# Editing a nanobody against a Microvirga HipA subdomain

This site mixes nonpolar, hydroxyl and acidic side chains across several β-strands and an adjoining loop. A binder has to cover the nonpolar patches while finding partners for the polar groups it buries. The target is a HipA N-terminal subdomain 1 domain-containing protein from Microvirga, and the binder is a 115-residue nanobody. All structures and outcomes here come from a predictive model, and real binding may differ.

Target sequence: MTYSLTKLAIGSYDLWLDGKIIGSVVKGGSKDAPIWIAELLVNAPKQLPSPFTRAEYEFTTLGEVRKWLGLPVDSES

Starting nanobody: QVQLQESGGGLVQAGGSLRLSCAASGSVISTGRVTWYRQAPGKQREWVATMYASGIKLYASSVEGRFTLSRDNAKNTVYLQMNSLKPEDTAVYYCNLVANLRQYWGQGTQVTVSS

Computed backbone of the complex, before any changes:
């Protein structure tokens, strides 16, 4: 199982699992308290792919989402 | 199978308004993600706006402030209100729904903005 993110727009990503679109990663919240939401677009929450145990998670940064999904973090300079 | 039907396109003068509708045949709009794209002849398909399941709405910079998304869950429909239309908004507009591990596309509706 391999997650990937493809940028849809600034602050918005398509979330893929094994080549199938399953959800979104999108920036929300307010300008003073921004958040990132990882959401699954499924009707059957009892068969959710790891690490999801529910349809929606909030994070402070995109980097936290990537780490949680097991994706590479940005390369060091 | 969910089916999508776009409507509300047509010919309008610059500065005018149109409201596009994307209606689904099932009860999936409230739990899905709806994206509007547009494609002008000879150009690549362009992202316009997205209504997320969470209720977040994002717009392309070229339409922000002029276009507004809304959702009517009772009618299983997402609307795109297009104001202050410009000739460069001329395109076929498509809605895309992602729900239940699947993508659905409508056939498109033509929007033509004359100068």
């Amino acid at each position: 199982m391999t997650y990937s993110l493809t940028k849809l727009a600034i602050g918005s990503y398509d979330l893929w699992l094994d080549g199938k679109i399953i959800g979104s990663v999108v920036k929300g919240g307010s300008k003073d308290a921004p958040i990132w939401i990882a959401e699954l677009l499924v009707n059957a929450p009892k068969q959710l792919p790891s690490p999801f145990t529910r349809a929606e998670y909030e994070f402070t940064t995109l980097g936290e989402v990537r780490k949680w999904l097991g994706l590479p973090v940005d390369s060091e300079s | 199978q969910v089916q999508l039907q776009e409507s509300g396109g047509g010919l309008v003068q610059a500065g005018g308004s149109l409201r596009l509708s994307c209606a689904a045949s099932g009860s999936v709009i409230s739990t899905g993600r709806v994206t509007w794209y547009r494609q002008a002849p000879g150009k690549q398909r362009e992202w316009v706006a997205t209504m997320y399941a969470s209720g977040i709405k994002l717009y392309a910079s070229s339409v922000e402030g002029r276009f507004t998304l809304s959702r009517d869950n009772a009618k299983n429909t997402v609307y795109l209100q297009m104001n202050s239309l410009k000739p460069e908004d001329t395109a076929v507009y498509y809605c895309n729904l992602v729900a239940n591990l699947r993508q659905y596309w409508g056939q498109g509706t033509q929007v033509t903005v004359s100068s």

Numbering is sequential along each chain and follows no antibody scheme. Each step edits the nanobody and is compared with the working design, the best sequence so far.

## I56W/V98I/L101I

In CDR2, I56 rests on target V26 and I37. In CDR3, V98 lies against target I21 and L41, and L101 against target I22 and V42. For I56W/V98I/L101I, the predicted binding verdict is unfavorable. The variant cannot be placed reliably on the target. Added bulk or altered branching may spoil the fit, but no single edit can be blamed.

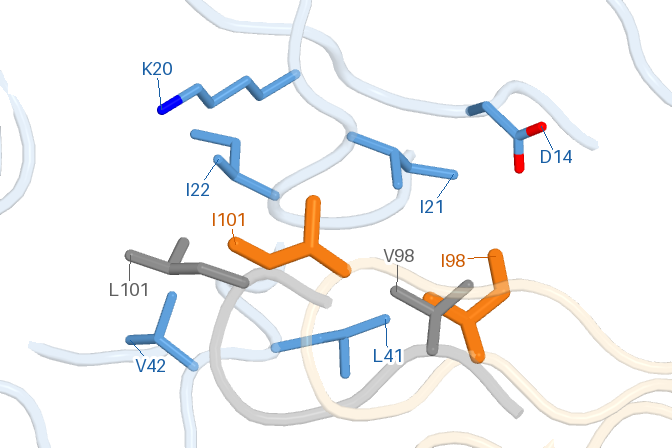
V98I and L101I near target I21, I22, L41 and V42, with old side chains in gray, new ones in orange and target residues in blue. In every panel, a dashed line is a polar contact in that particular model; only those that persist from model to model count as bonds in the text.

## Y52I

CDR2 residue Y52 hydrogen-bonds to target S12 and lies across target S24 and V26. Once Y52I is in the sequence, affinity is expected to be lower. No dependable binding orientation emerges. Isoleucine is nonpolar, but its branched shape probably cannot cover the strands as a flat ring does.

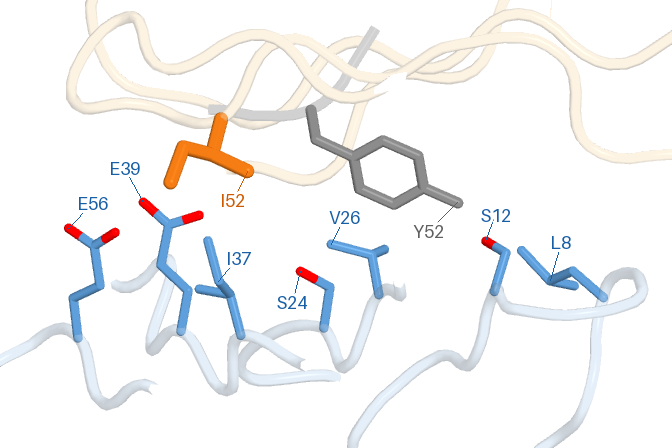
Y52I with target S12, S24 and V26.

## Y52N

Asparagine replaces the same tyrosine, the partner of target S12, S24 and V26. This variant is predicted to bind less tightly than the working design. Its placement is also uncertain. With both a polar and an aliphatic replacement faring poorly, the ring itself appears to matter.

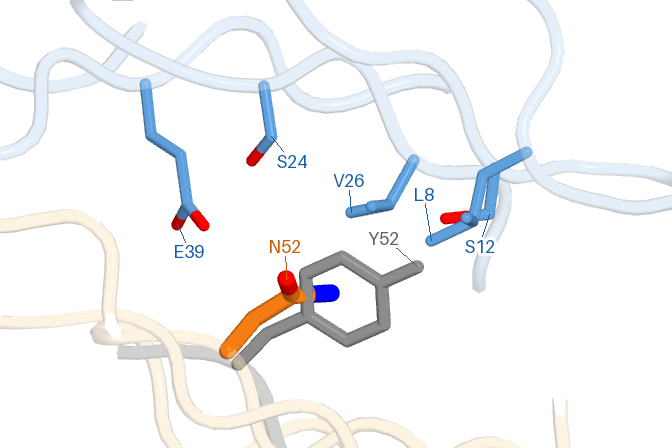
Y52N with target S12, S24 and V26.

## T31A

T31, in CDR1, only grazes target L41 and N43. The computed verdict on T31A is neutral. Alanine still brushes target L41, and binder S54 gains a hydrogen bond to target E39. The threonine seems to contribute little in this background, and the working design keeps it.

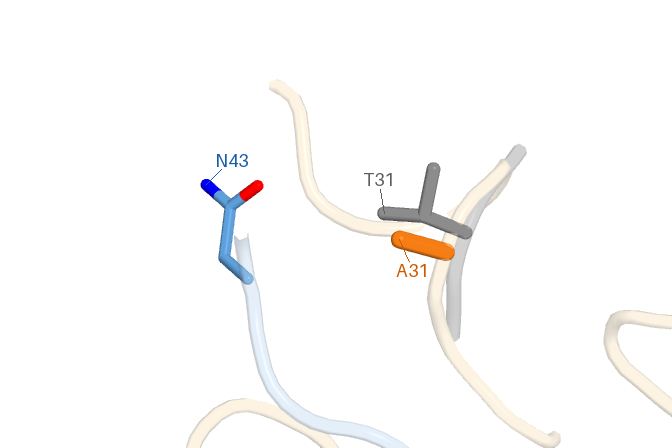
T31A beside target N43.

## V98M

V98 sits against the nonpolar pair of target I21 and L41. With V98M in place, modelled affinity is essentially unchanged. Methionine touches the same pair, probably because its flexible chain adapts to the space. Binder S54 gains a hydrogen bond to target E39, while framework W47 loses target L8. Valine stays.

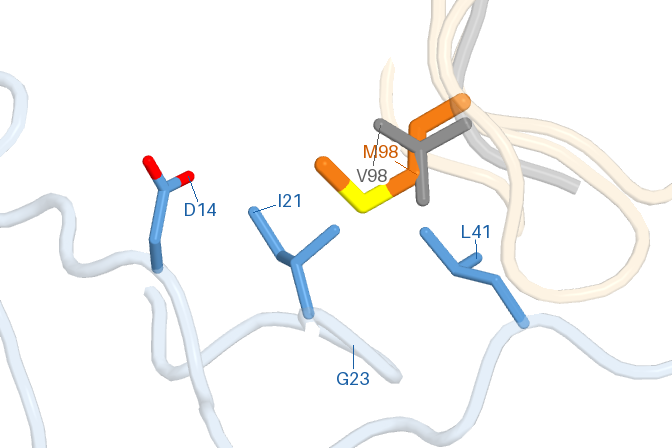
V98M with target I21 and L41.

## G32S/R33L/I56T

In CDR1, G32 skims target L41, while R33 forms a salt bridge with target D14, hydrogen-bonds to target S24 and leans on target L41. I56 covers target V26 and I37. The G32S/R33L/I56T variant is predicted to bind about as tightly as the working design.

The nanobody shifts, however. S32 has no stable contact, L33 keeps only target L41, and T56 just reaches target E39. Binder W47 leaves target L8 and A9, and Y52 loses its bond to target S12. Framework Y37 now touches target A9 and hydrogen-bonds to target S12, which may offset the losses. These edits are not retained.

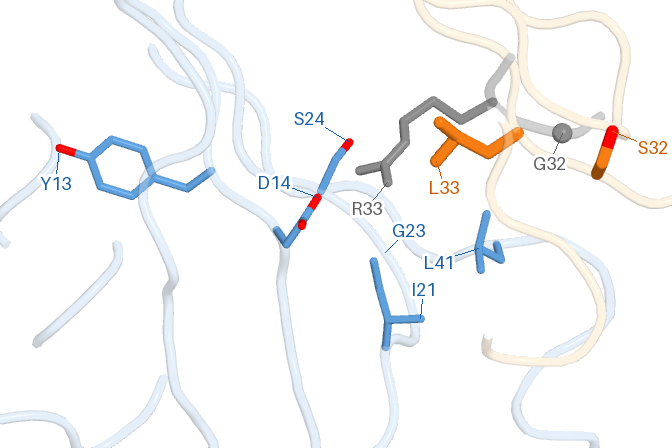
G32S and R33L with target D14, S24 and L41.

## Y52H

Histidine replaces the tyrosine that bonds to target S12 and covers target S24 and V26. For Y52H, the predicted verdict is favorable. H52 stays on target V26 and hydrogen-bonds to both S12 and E39 of the target. It preserves the flat ring that isoleucine and asparagine lack, and its smaller size may suit the space. Y52H enters the working design.

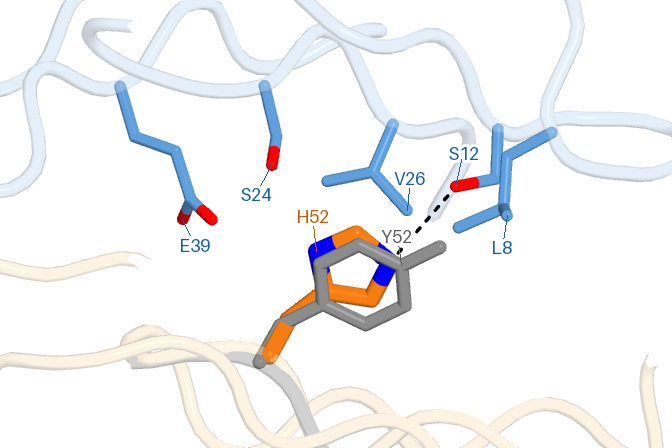
Y52H with target S12, V26 and E39.

## A53R

In the working design, CDR2 residue A53 makes only glancing contact with target E39 and L41. Once A53R is introduced, expected affinity is higher. The backbone of R53 bonds to target E39, and its side chain lies along target L41 and hydrogen-bonds to the backbone of target L40 and V42. Arginine likely suits this spot because it offers a nonpolar stem and several donors for backbone carbonyls. Binder L101 loses target V42. A53R is carried forward.

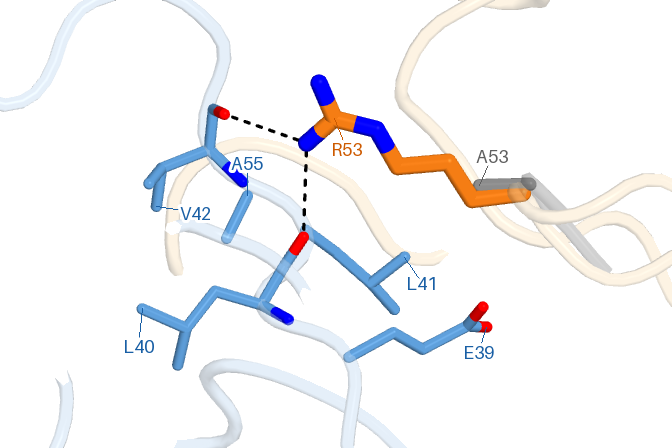
A53R with target E39, L40, L41 and V42.

## L101G

L101 now rests only on target I22. The L101G variant is predicted to bind more tightly than the working design. Glycine merely brushes target K20, I21 and L41, while binder Q103 settles against target I21. Direct contacts at position 101 do not explain the gain, but glycine may let CDR3 adopt a more comfortable shape. L101G is kept.

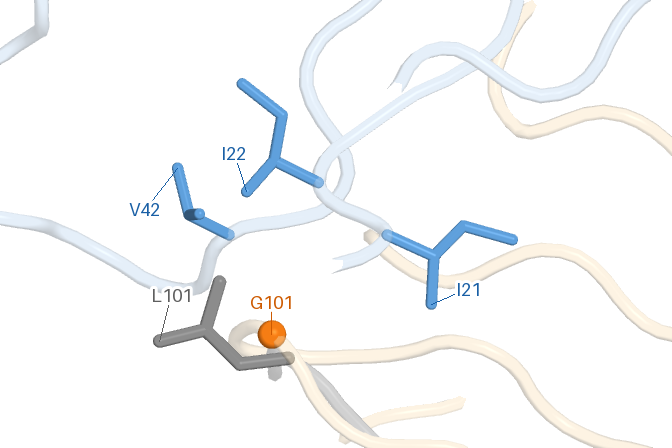
L101G near target I21, I22 and V42.

## V34T/H52F/S54A

V34 has no lasting contact with the target. H52 bonds to target S12 and E39 and touches target V26, and S54 bonds to target E39 through both backbone and side chain. The modelled verdict on V34T/H52F/S54A is favorable.

F52 gives up the hydrogen bonds but spreads over target L8, S12, S24, V26 and E39. A54 retains the backbone bond, T34 stays off the interface, and binder L58 loses target S12. Broader coverage by the ring is a plausible cause, although the edits are not separated. All three join the working design.

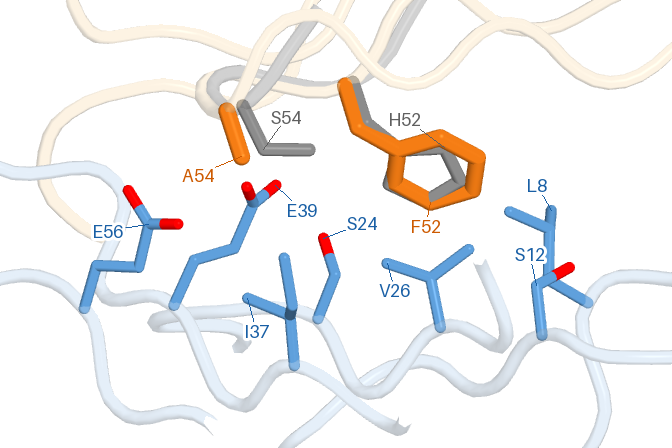
H52F and S54A with target L8, S12, S24, V26 and E39.

## G101P

G101 lightly touches target K20 and I21. With G101P in the sequence, predicted affinity is far lower. Proline only grazes target K20, and neighboring binder N100 loses its hydrogen bond to the backbone of target N43. The rigid ring probably denies CDR3 a conformation that glycine allows.

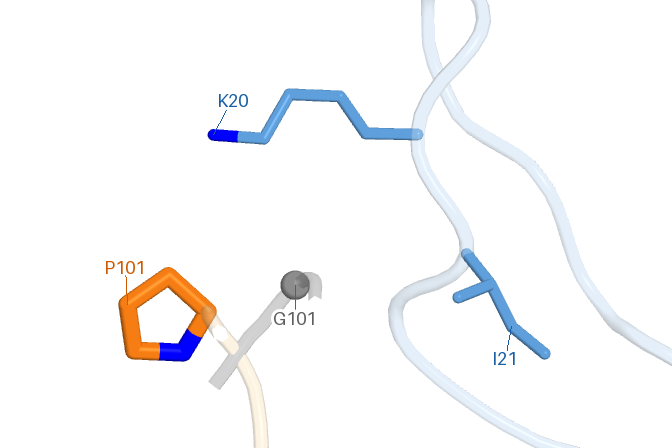
G101P near target K20 and I21.

## V98W

V98 still contacts target I21 and L41. The V98W variant is expected to bind much less tightly than the working design. No reliable complex is obtained. Since methionine is tolerated here in an earlier background, the likely problem is a large, rigid indole in a confined space.

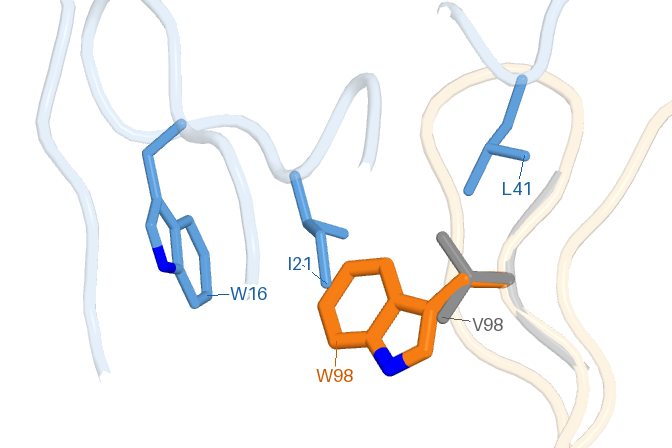
V98W, with the variant laid onto the earlier design's pose, near target W16, I21 and L41.

## S27F/T31D/F52Y

S27 grazes target N43, T31 now rests against it, and F52 spans target L8, S12, S24, V26 and E39. For S27F/T31D/F52Y, the computed verdict is strongly unfavorable.

F27 reaches target V42 and N43, D31 bonds to target N43, and Y52 bonds to target S12. Yet both Y52 and R33 of the binder lose target L8. That loss, or the cost of partly burying aspartate, may outweigh the new contacts, but the cause is unresolved.

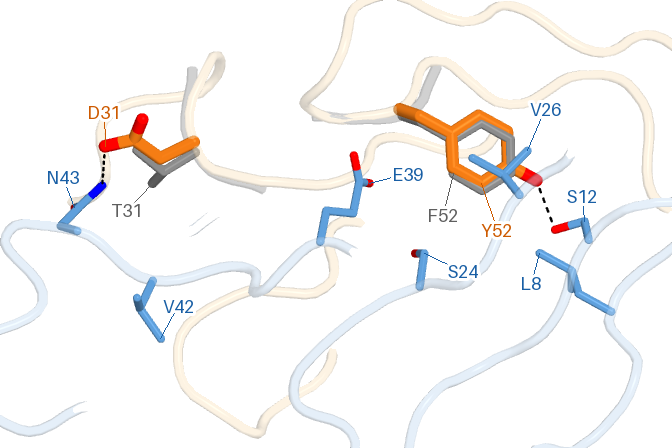
T31D and F52Y with target L8, S12, V26 and N43.

## R33K

R33 pairs with target D14, bonds to target S24 and touches target L8 and L41. Once R33K is made, affinity is expected to be much lower. Lysine keeps the salt bridge and target L41 but loses target S24 and L8. Binder F52 also leaves target L8, while binder S27 and T31 gain bonds to target N43.

Charge alone appears insufficient in this arrangement, where arginine's broad guanidinium group can serve several partners. Leucine is tolerated earlier, but alongside other edits and with the nanobody repositioned.

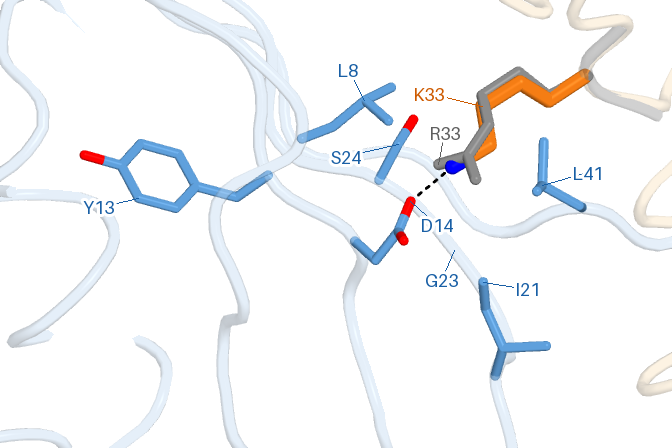
R33K with target L8, D14, S24 and L41.

## F52Y/N100D/G101S

F52 covers the patch around target L8 and V26, N100 bonds to the backbone of target L41 and N43, and G101 skims target K20 and I21. The F52Y/N100D/G101S variant is predicted to bind less tightly than the working design.

D100 keeps both bonds, and S101 brushes target I21, I22 and L41. Y52 bonds to target S12 but leaves target L8 and E39, and binder R33 again loses target L8. Both variants that restore tyrosine share this loss of L8, which suggests a cost without isolating it.

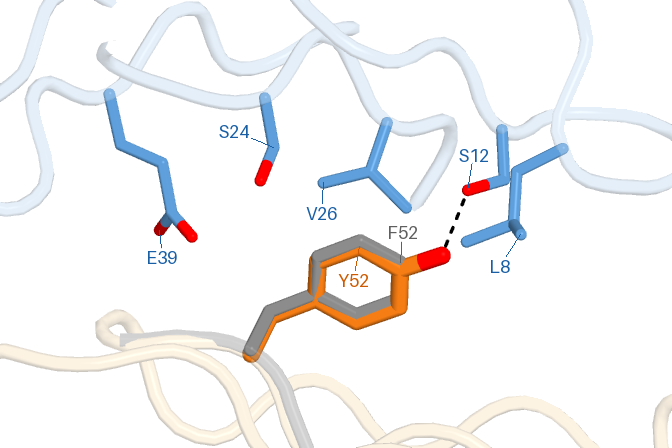
F52Y with target L8, S12, S24, V26 and E39.

## I56F/N100V/G101K

I56 lies on target V26 and I37, N100 holds the backbone of target L41 and N43, and G101 sits lightly by target K20 and I21. The predicted verdict on I56F/N100V/G101K is strongly unfavorable. The variant has no well-defined position on the target. Valine cannot form a side-chain hydrogen bond, and the other edits add bulk, so any of them could contribute.

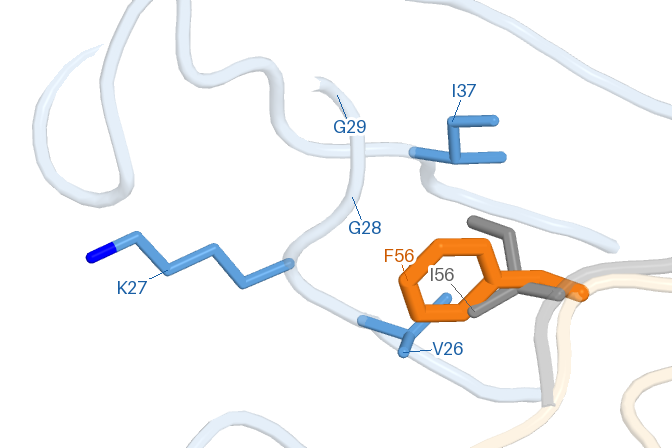
I56F, with the variant laid onto the earlier design's pose, near target V26, G28 and I37.

## The resulting design

The best design carries V34T/Y52F/A53R/S54A/L101G relative to the start. It is predicted to bind far better than the starting nanobody, and its interface is modelled with confidence.

Final nanobody: QVQLQESGGGLVQAGGSLRLSCAASGSVISTGRTTWYRQAPGKQREWVATMFRAGIKLYASSVEGRFTLSRDNAKNTVYLQMNSLKPEDTAVYYCNLVANGRQYWGQGTQVTVSS

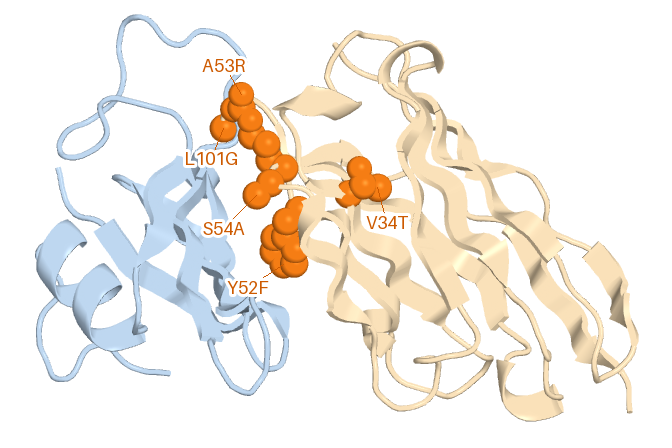
The whole final complex, with the target in pale blue, the binder in pale orange and side chains that differ from the start as orange spheres.

## What this target asks of a binder

On the strands, the predictions favor a flat ring without a hydroxyl at binder position 52, with phenylalanine covering target L8 through E39's neighboring surface, including S12, S24 and V26. They favor arginine at 33, engaging target D14, S24 and L8 together. Binder W47, I56 and L58 supply nonpolar contacts with target A9, V26 and I37.

Around the target's L41 loop, they favor hydrogen bonds to the main chain, from binder R53 to target L40 and V42 and from binder N100 to target L41 and N43. The binder backbone at 53 and 54 holds target E39. Position 98 suits a modest or flexible nonpolar side chain against target I21 and L41, and 101 does best with glycine.

The predictions argue against isoleucine or asparagine at 52, lysine at 33, tryptophan at 98 and proline at 101. Aromatic residues at 56 and a return to tyrosine at 52 also look unpromising, though that evidence comes from combined edits.